Q: The target is a bacterial GIY-YIG domain-containing protein: MYYVYILKCANGKPYTGCTENLEERLERHNKGYVPATENRHPVGLVTHIVFSDKYKAFEFEKYLKSGSGRAFLNKHLI

The starting binder is an antibody Fv: VH: EVQLVESGGGLVQPGGSLRLSCAASGFSIYDVFMHWVRQAPGKGLEWVARILPVLGTPRYADSVKGRFTISADTSKNTAYLQMNSLRAEDTAVYYCSRDFNSGGEDKPVWGQGTLVTVSS VL: DIQMTQSPSSLSASVGDRVTITCRASQDIDSYLAWYQQKPGKAPKLLIYSKGRLSSGVPSRFSGSRSGTDFTLTISSLQPEDFATYYCQQDKSPRRTFGQGTKVEIK

Where do they meet, numbering each chain sequentially?

A: The site spans the target's helical Leu22, Glu23, Leu26, Glu27, Asn30 and Lys31, strand residues Gly44, Leu45 and His48, and loop residues Gly32, Tyr33, Glu38 and His41. Heavy-chain CDR-H2 covers the leucines and offers arginines to the glutamates, CDR-H3 follows Asn30 and Lys31, and the light chain reaches Glu27, Lys31 and Tyr33. All structures and effects on binding here are computed estimates, untested by experiment.

Q: What does heavy-chain p.Gly103Pro / light-chain p.Asp91Glu do?

A: It ranks worse than the start. Heavy-chain positions 103 and 104 lose their backbone hydrogen bonds to target Asn30, plausibly because proline lacks an amide hydrogen and constrains CDR-H3. Light-chain Glu91, in CDR-L3, keeps the salt bridge to target Lys31.

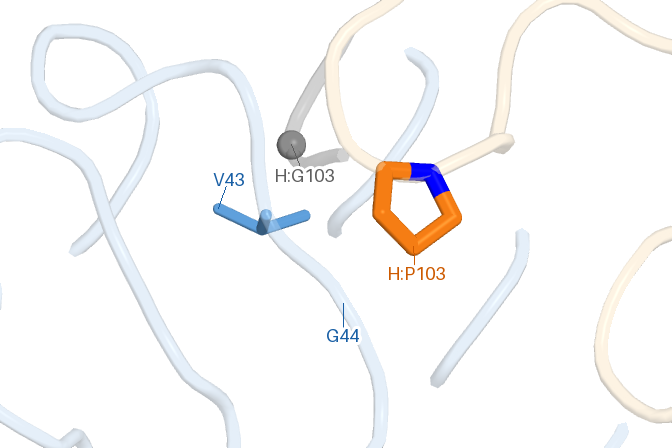
Heavy-chain p.Gly103Pro near target Val43 and Gly44, with old side chains gray, new ones orange and target residues blue. Throughout, dashed lines are the polar contacts of just the one model drawn; the text goes by what most predictions agree on, which may be fewer bonds.

Q: And heavy-chain p.Val54His / light-chain p.Tyr32Ser?

A: This ranks far lower. Originally, heavy-chain Val54 rests against target Leu45 and light-chain Tyr32 against target Tyr33. More polar replacements may weaken both contacts, but no reliable pose emerges.

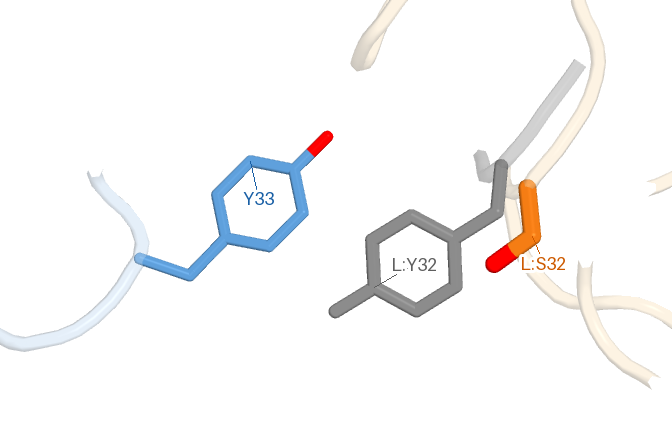
Light-chain p.Tyr32Ser beside target Tyr33, overlaid on the earlier pose.

Q: How about heavy-chain p.Asp31Asn/p.Asn101Ile / light-chain p.Asp91Glu?

A: The modelled interface improves, making this the current lead. Light-chain Glu91 still pairs with target Lys31, now joined by heavy-chain Asp99. Heavy-chain Ser102 takes over backbone bonding to target Asn30 from the neighbouring glycines. Heavy-chain Asn31 loses the aspartate's hydrogen bonds and, like Ile101, only grazes the target. No mutation can be credited alone.

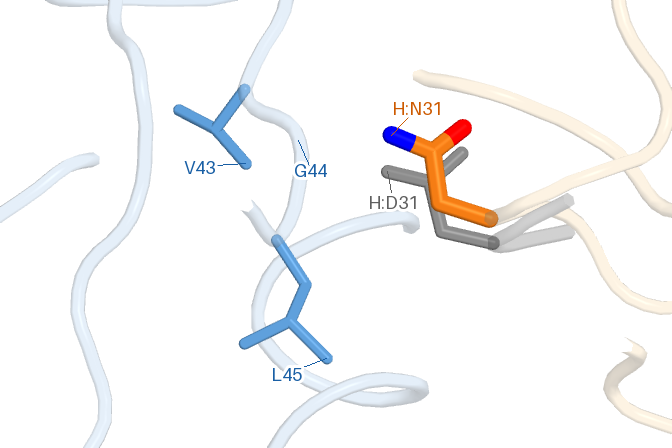
Heavy-chain p.Asp31Asn near target Val43, Gly44 and Leu45.

Q: What about heavy-chain p.Phe33Asn/p.Ser102Thr / light-chain p.Ser50Arg?

A: It ranks much worse. In the current lead, heavy-chain Phe33 of CDR-H1 lies across target Glu23 and Glu27, heavy-chain Ser102 bonds to target Asn30, and light-chain Ser50 meets target Tyr33. The variant's placement is too uncertain to show which change matters.

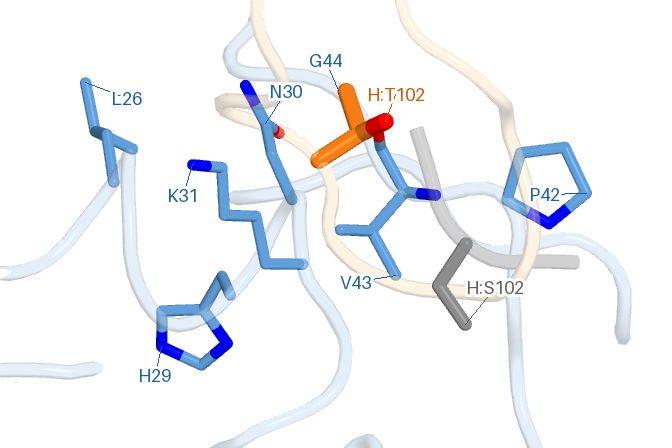
Heavy-chain p.Ser102Thr overlaid on the earlier pose, near target Asn30, Lys31 and Pro42.

Q: How does heavy-chain p.Val54Leu/p.Ile101Thr fare?

A: The modelled interface deteriorates sharply. Heavy-chain Leu54 only brushes target Leu45, where valine packed, and Ser102 loses its hold on target Asn30 and Lys31. Heavy-chain position 101 makes little contact either way, so any effect there may come through loop shape.

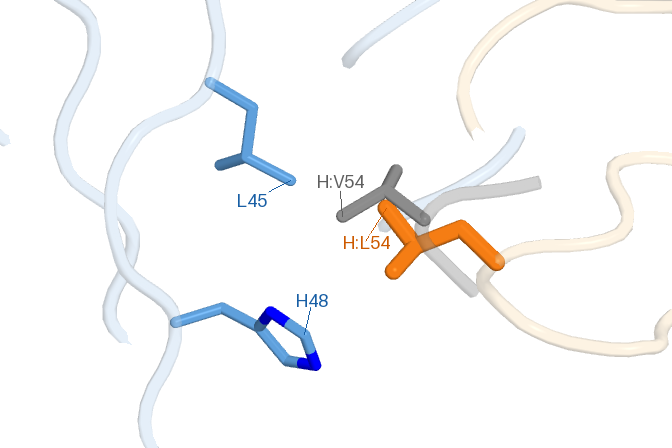
Heavy-chain p.Val54Leu near target Leu45 and His48.

Q: And heavy-chain p.Val54Leu/p.Phe100Asn?

A: That ranks lower. Heavy-chain Leu54 does reach target Leu45 here. In CDR-H3, Asn100 replaces phenylalanine's packing on target Lys31 with a hydrogen bond, perhaps a poor exchange for covering lysine's hydrocarbon stem.

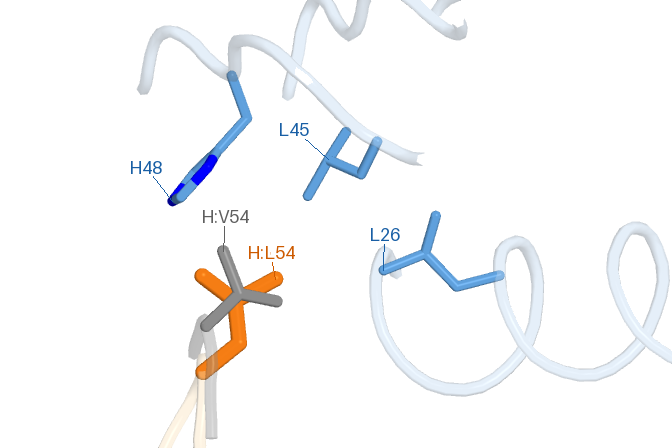
Heavy-chain p.Val54Leu among target Leu26, Leu45 and His48.

Q: What comes of light-chain p.Tyr32Met/p.Ser50Thr?

A: The ranking is essentially unchanged, and the current lead stays. Both replacements still lie against target Tyr33, although a hydrogen bond from light-chain position 50 disappears. This edge seems to accept other packing groups.

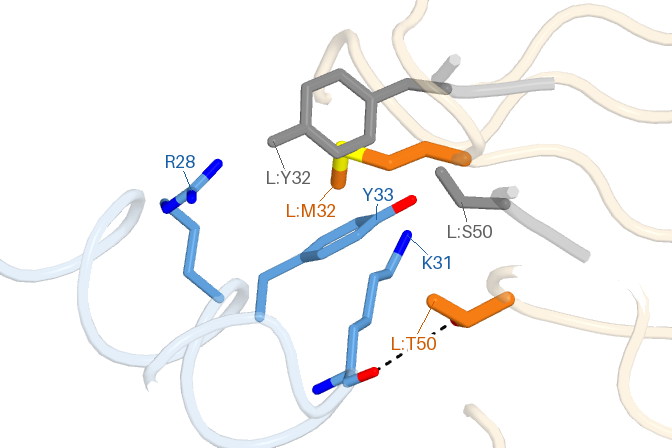
Light-chain p.Tyr32Met/p.Ser50Thr near target Arg28, Lys31 and Tyr33.

Q: What about heavy-chain p.Phe100Tyr?

A: It ranks higher and becomes the current lead. The ring still covers target Lys31, and heavy-chain Ile101 settles against target Asn30 and Pro42. The added hydroxyl has no evident partner, so the benefit may be indirect.

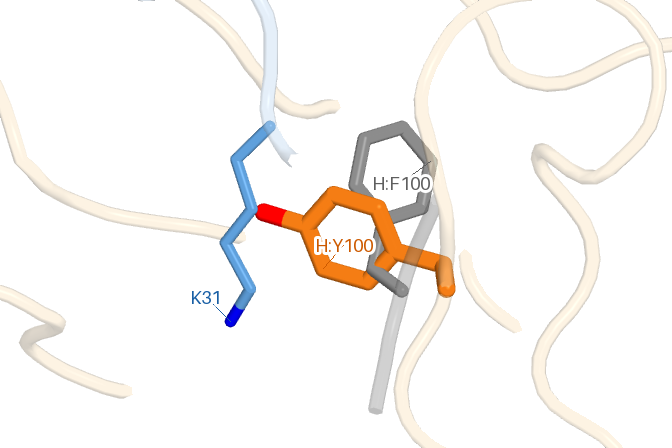
Heavy-chain p.Phe100Tyr beside target Lys31.

Q: And heavy-chain p.Arg50Lys/p.Leu55Ile / light-chain p.Leu33Tyr?

A: This design ranks worse. Heavy-chain Arg50 bridged target Glu23 and Glu27, whereas lysine, with its smaller charged group, holds only Glu27. Heavy-chain Ile55 keeps target Leu22 but loses Glu23 and His48, and light-chain position 33 loses its backbone bond to target Tyr33. Any of these could contribute.

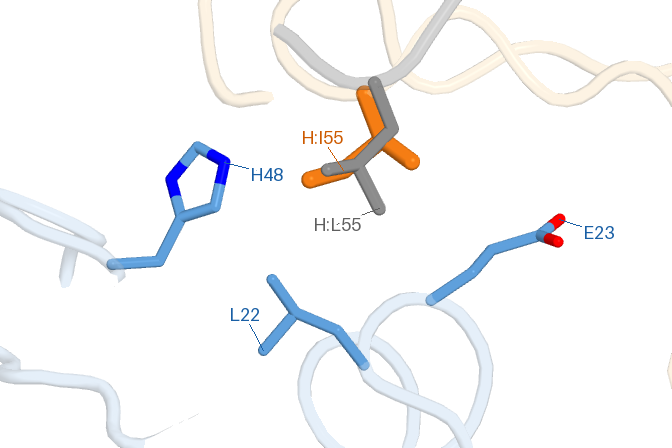
Heavy-chain p.Leu55Ile near target Leu22, Glu23 and His48.

Q: What does heavy-chain p.Tyr100Thr do?

A: The modelled interface deteriorates. Threonine hardly reaches target Lys31, which tyrosine covered, and heavy-chain Ile101 loses its packing. The position appears to need a larger side chain.

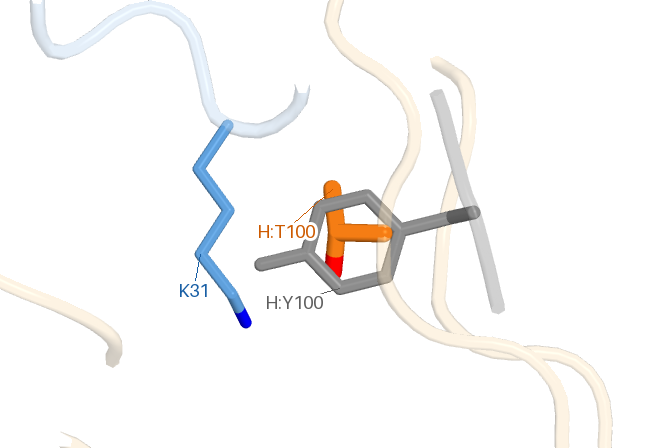
Heavy-chain p.Tyr100Thr beside target Lys31.

Q: How about heavy-chain p.Thr57Val/p.Pro58Thr?

A: The pair ranks better and is carried forward. In CDR-H2, Val57 packs against target Glu23 instead of hydrogen-bonding to it, while position 58 stays out of contact. Heavy-chain Leu52 gains target Leu26, and heavy-chain Asn31 gains target Asn30 and Gly44. Replacing proline may let the loop reseat, though the mutations' effects cannot be separated.

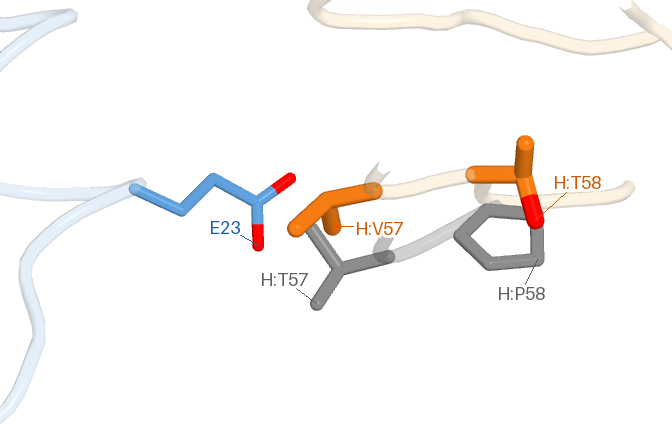
Heavy-chain p.Thr57Val/p.Pro58Thr near target Glu23.

Q: And heavy-chain p.Leu55Asp/p.Gly103Thr?

A: It ranks far lower, and the pose shifts. Heavy-chain Asp55 gives up leucine's packing on target Leu22 and Leu26; a negative charge probably suits neither that greasy patch nor nearby Glu23. Heavy-chain position 103, previously just skimming target His41, has no stable contact.

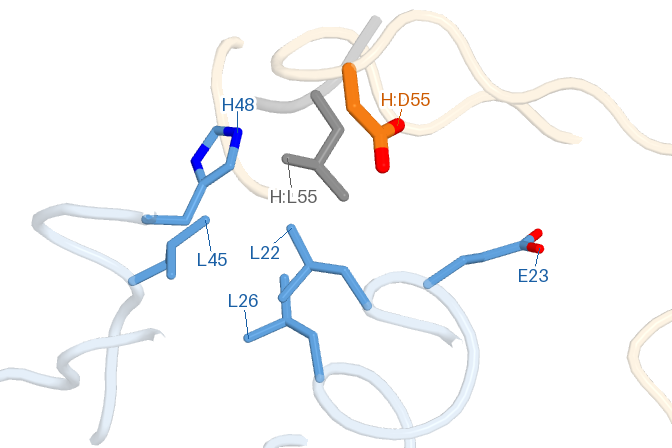
Heavy-chain p.Leu55Asp near target Leu22, Glu23 and Leu26.

Q: What happens with heavy-chain p.Leu55Ile/p.Tyr100Arg?

A: The modelled interface improves, and this becomes the current lead. Heavy-chain Ile55 retains target Leu22 and Leu26 and adds Glu23. Heavy-chain Arg100 still lies along target Lys31, while hydrogen-bonding to its backbone and to target Tyr33. Arginine's long stem and polar tip may explain this, since Ile55 also appeared in a lower-ranking design, but neither mutation is isolated.

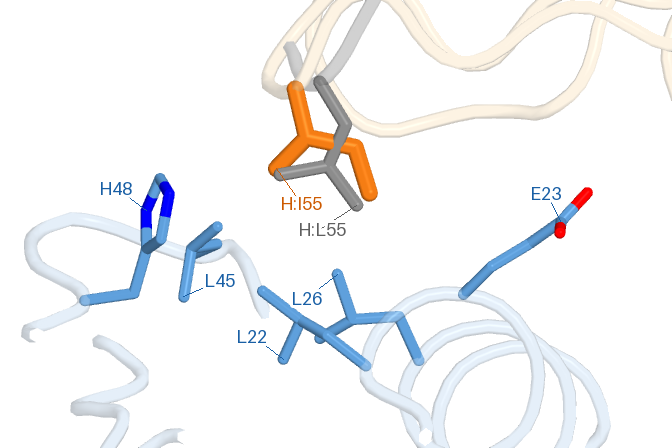
Heavy-chain p.Leu55Ile near target Leu22, Glu23 and Leu26.

Q: And heavy-chain p.Val54Asn?

A: It ranks about level, so valine stays. Asparagine also rests against target Leu45, suggesting that a compact side chain here need not be hydrophobic.

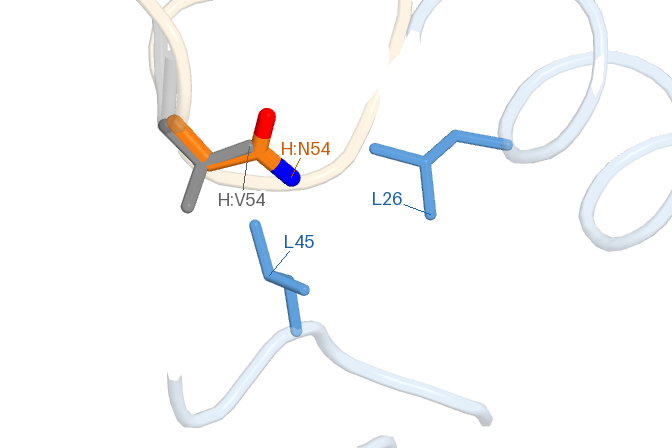
Heavy-chain p.Val54Asn near target Leu26 and Leu45.

Q: What about heavy-chain p.Arg50Thr?

A: That design ranks far worse. Short, neutral threonine loses arginine's salt bridges to target Glu23 and Glu27. With nothing else mutated, this strongly suggests that the acidic patch needs a long, positive partner here.

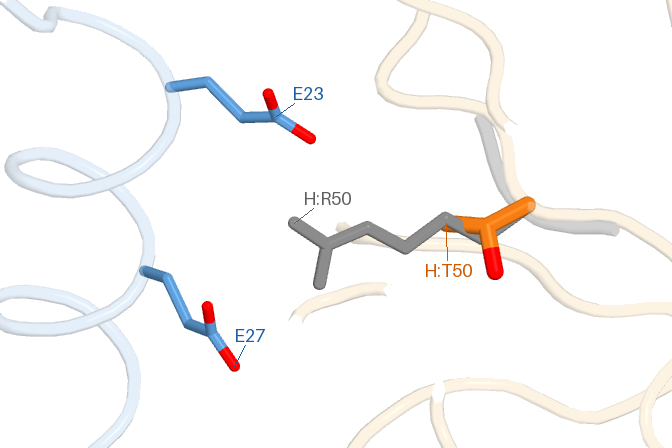
Heavy-chain p.Arg50Thr facing target Glu23 and Glu27.

Q: How does heavy-chain p.Phe33Leu/p.Ile55Tyr fare?

A: It ranks much lower, with no dependable pose. Leucine removes the ring that covered target Glu23 and Glu27, and tyrosine might crowd target Leu22 and Leu26, where isoleucine fitted. Both explanations are tentative.

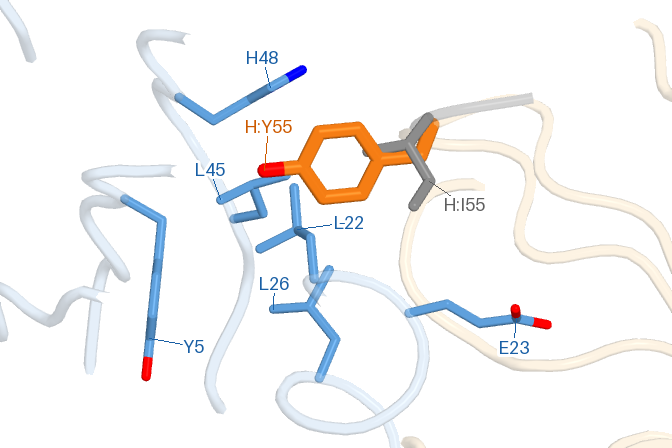
Heavy-chain p.Ile55Tyr overlaid on the earlier pose, near target Leu22, Glu23 and Leu26.

Q: And heavy-chain p.Asn31Gly/p.Val54Ile?

A: The modelled interface deteriorates greatly. In CDR-H1, Gly31 loses asparagine's hydrogen bonds to target Asn30 and Leu45 and its packing on Gly44. Heavy-chain Ile54 still meets target Leu45, but neighbouring Ile55 slips off target Leu26. Lost anchoring and added bulk may both matter.

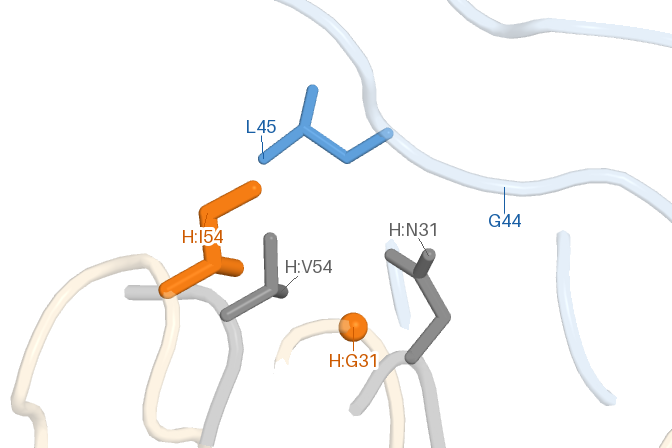
Heavy-chain p.Asn31Gly/p.Val54Ile near target Gly44 and Leu45.

Q: What about heavy-chain p.Phe33Asn/p.Arg100Gly/p.Ile101Leu?

A: This ranks far worse. Heavy-chain Asn33 trades the ring's packing for a hydrogen bond to target Glu27, and Gly100 abandons target Lys31 and Tyr33. Heavy-chain position 101 remains marginal, so losing the large side chains is the likelier cause.

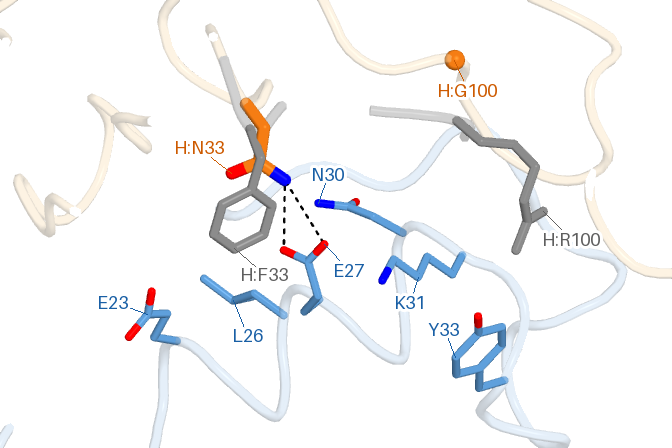
Heavy-chain p.Phe33Asn/p.Arg100Gly near target Glu23, Glu27, Lys31 and Tyr33.

Q: Which design ranks highest overall?

A: The one carrying heavy-chain p.Asp31Asn/p.Leu55Ile/p.Thr57Val/p.Pro58Thr/p.Phe100Arg/p.Asn101Ile / light-chain p.Asp91Glu. It ranks far better than the start, with a confidently predicted interface.

Its sequence is: VH: EVQLVESGGGLVQPGGSLRLSCAASGFSIYNVFMHWVRQAPGKGLEWVARILPVIGVTRYADSVKGRFTISADTSKNTAYLQMNSLRAEDTAVYYCSRDRISGGEDKPVWGQGTLVTVSS VL: DIQMTQSPSSLSASVGDRVTITCRASQDIDSYLAWYQQKPGKAPKLLIYSKGRLSSGVPSRFSGSRSGTDFTLTISSLQPEDFATYYCQQEKSPRRTFGQGTKVEIK

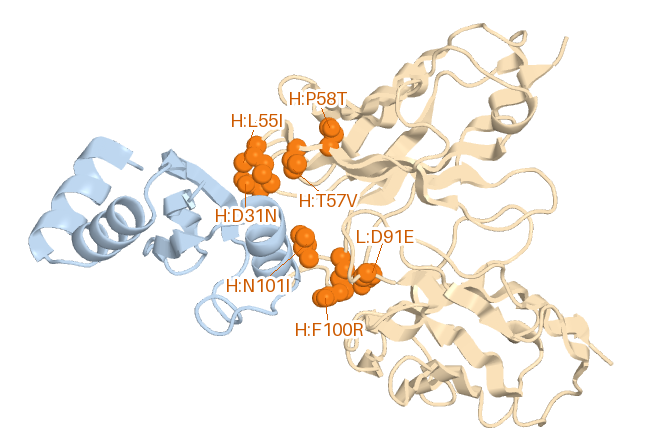
The final complex, with the target pale blue, the binder pale orange and mutated side chains as orange spheres.

Q: What does this target want from a binder?

A: The predictions favor arginines facing target Glu23 and Glu27, most clearly heavy-chain Arg50, supported by heavy-chain Arg59 and light-chain Arg96. At target Lys31, they favor a large side chain at heavy-chain position 100, tyrosine or arginine, with acidic partners at heavy-chain 99 and light-chain 91.

Aliphatic heavy-chain residues at 52 and 55 cover target Leu22 and Leu26, while compact valine or asparagine at 54 suits target Leu45. Heavy-chain Asn31 and Ser102 supply hydrogen bonds around target Asn30, and the light-chain contacts with target Tyr33 allow some variation.

The predictions argue against shortening heavy-chain positions 50 or 100. Less certainly, because these mutations came with others, they also disfavor replacing heavy-chain Phe33 or Gly103, putting glycine at 31, enlarging 54, or placing an acid or bulky ring at 55.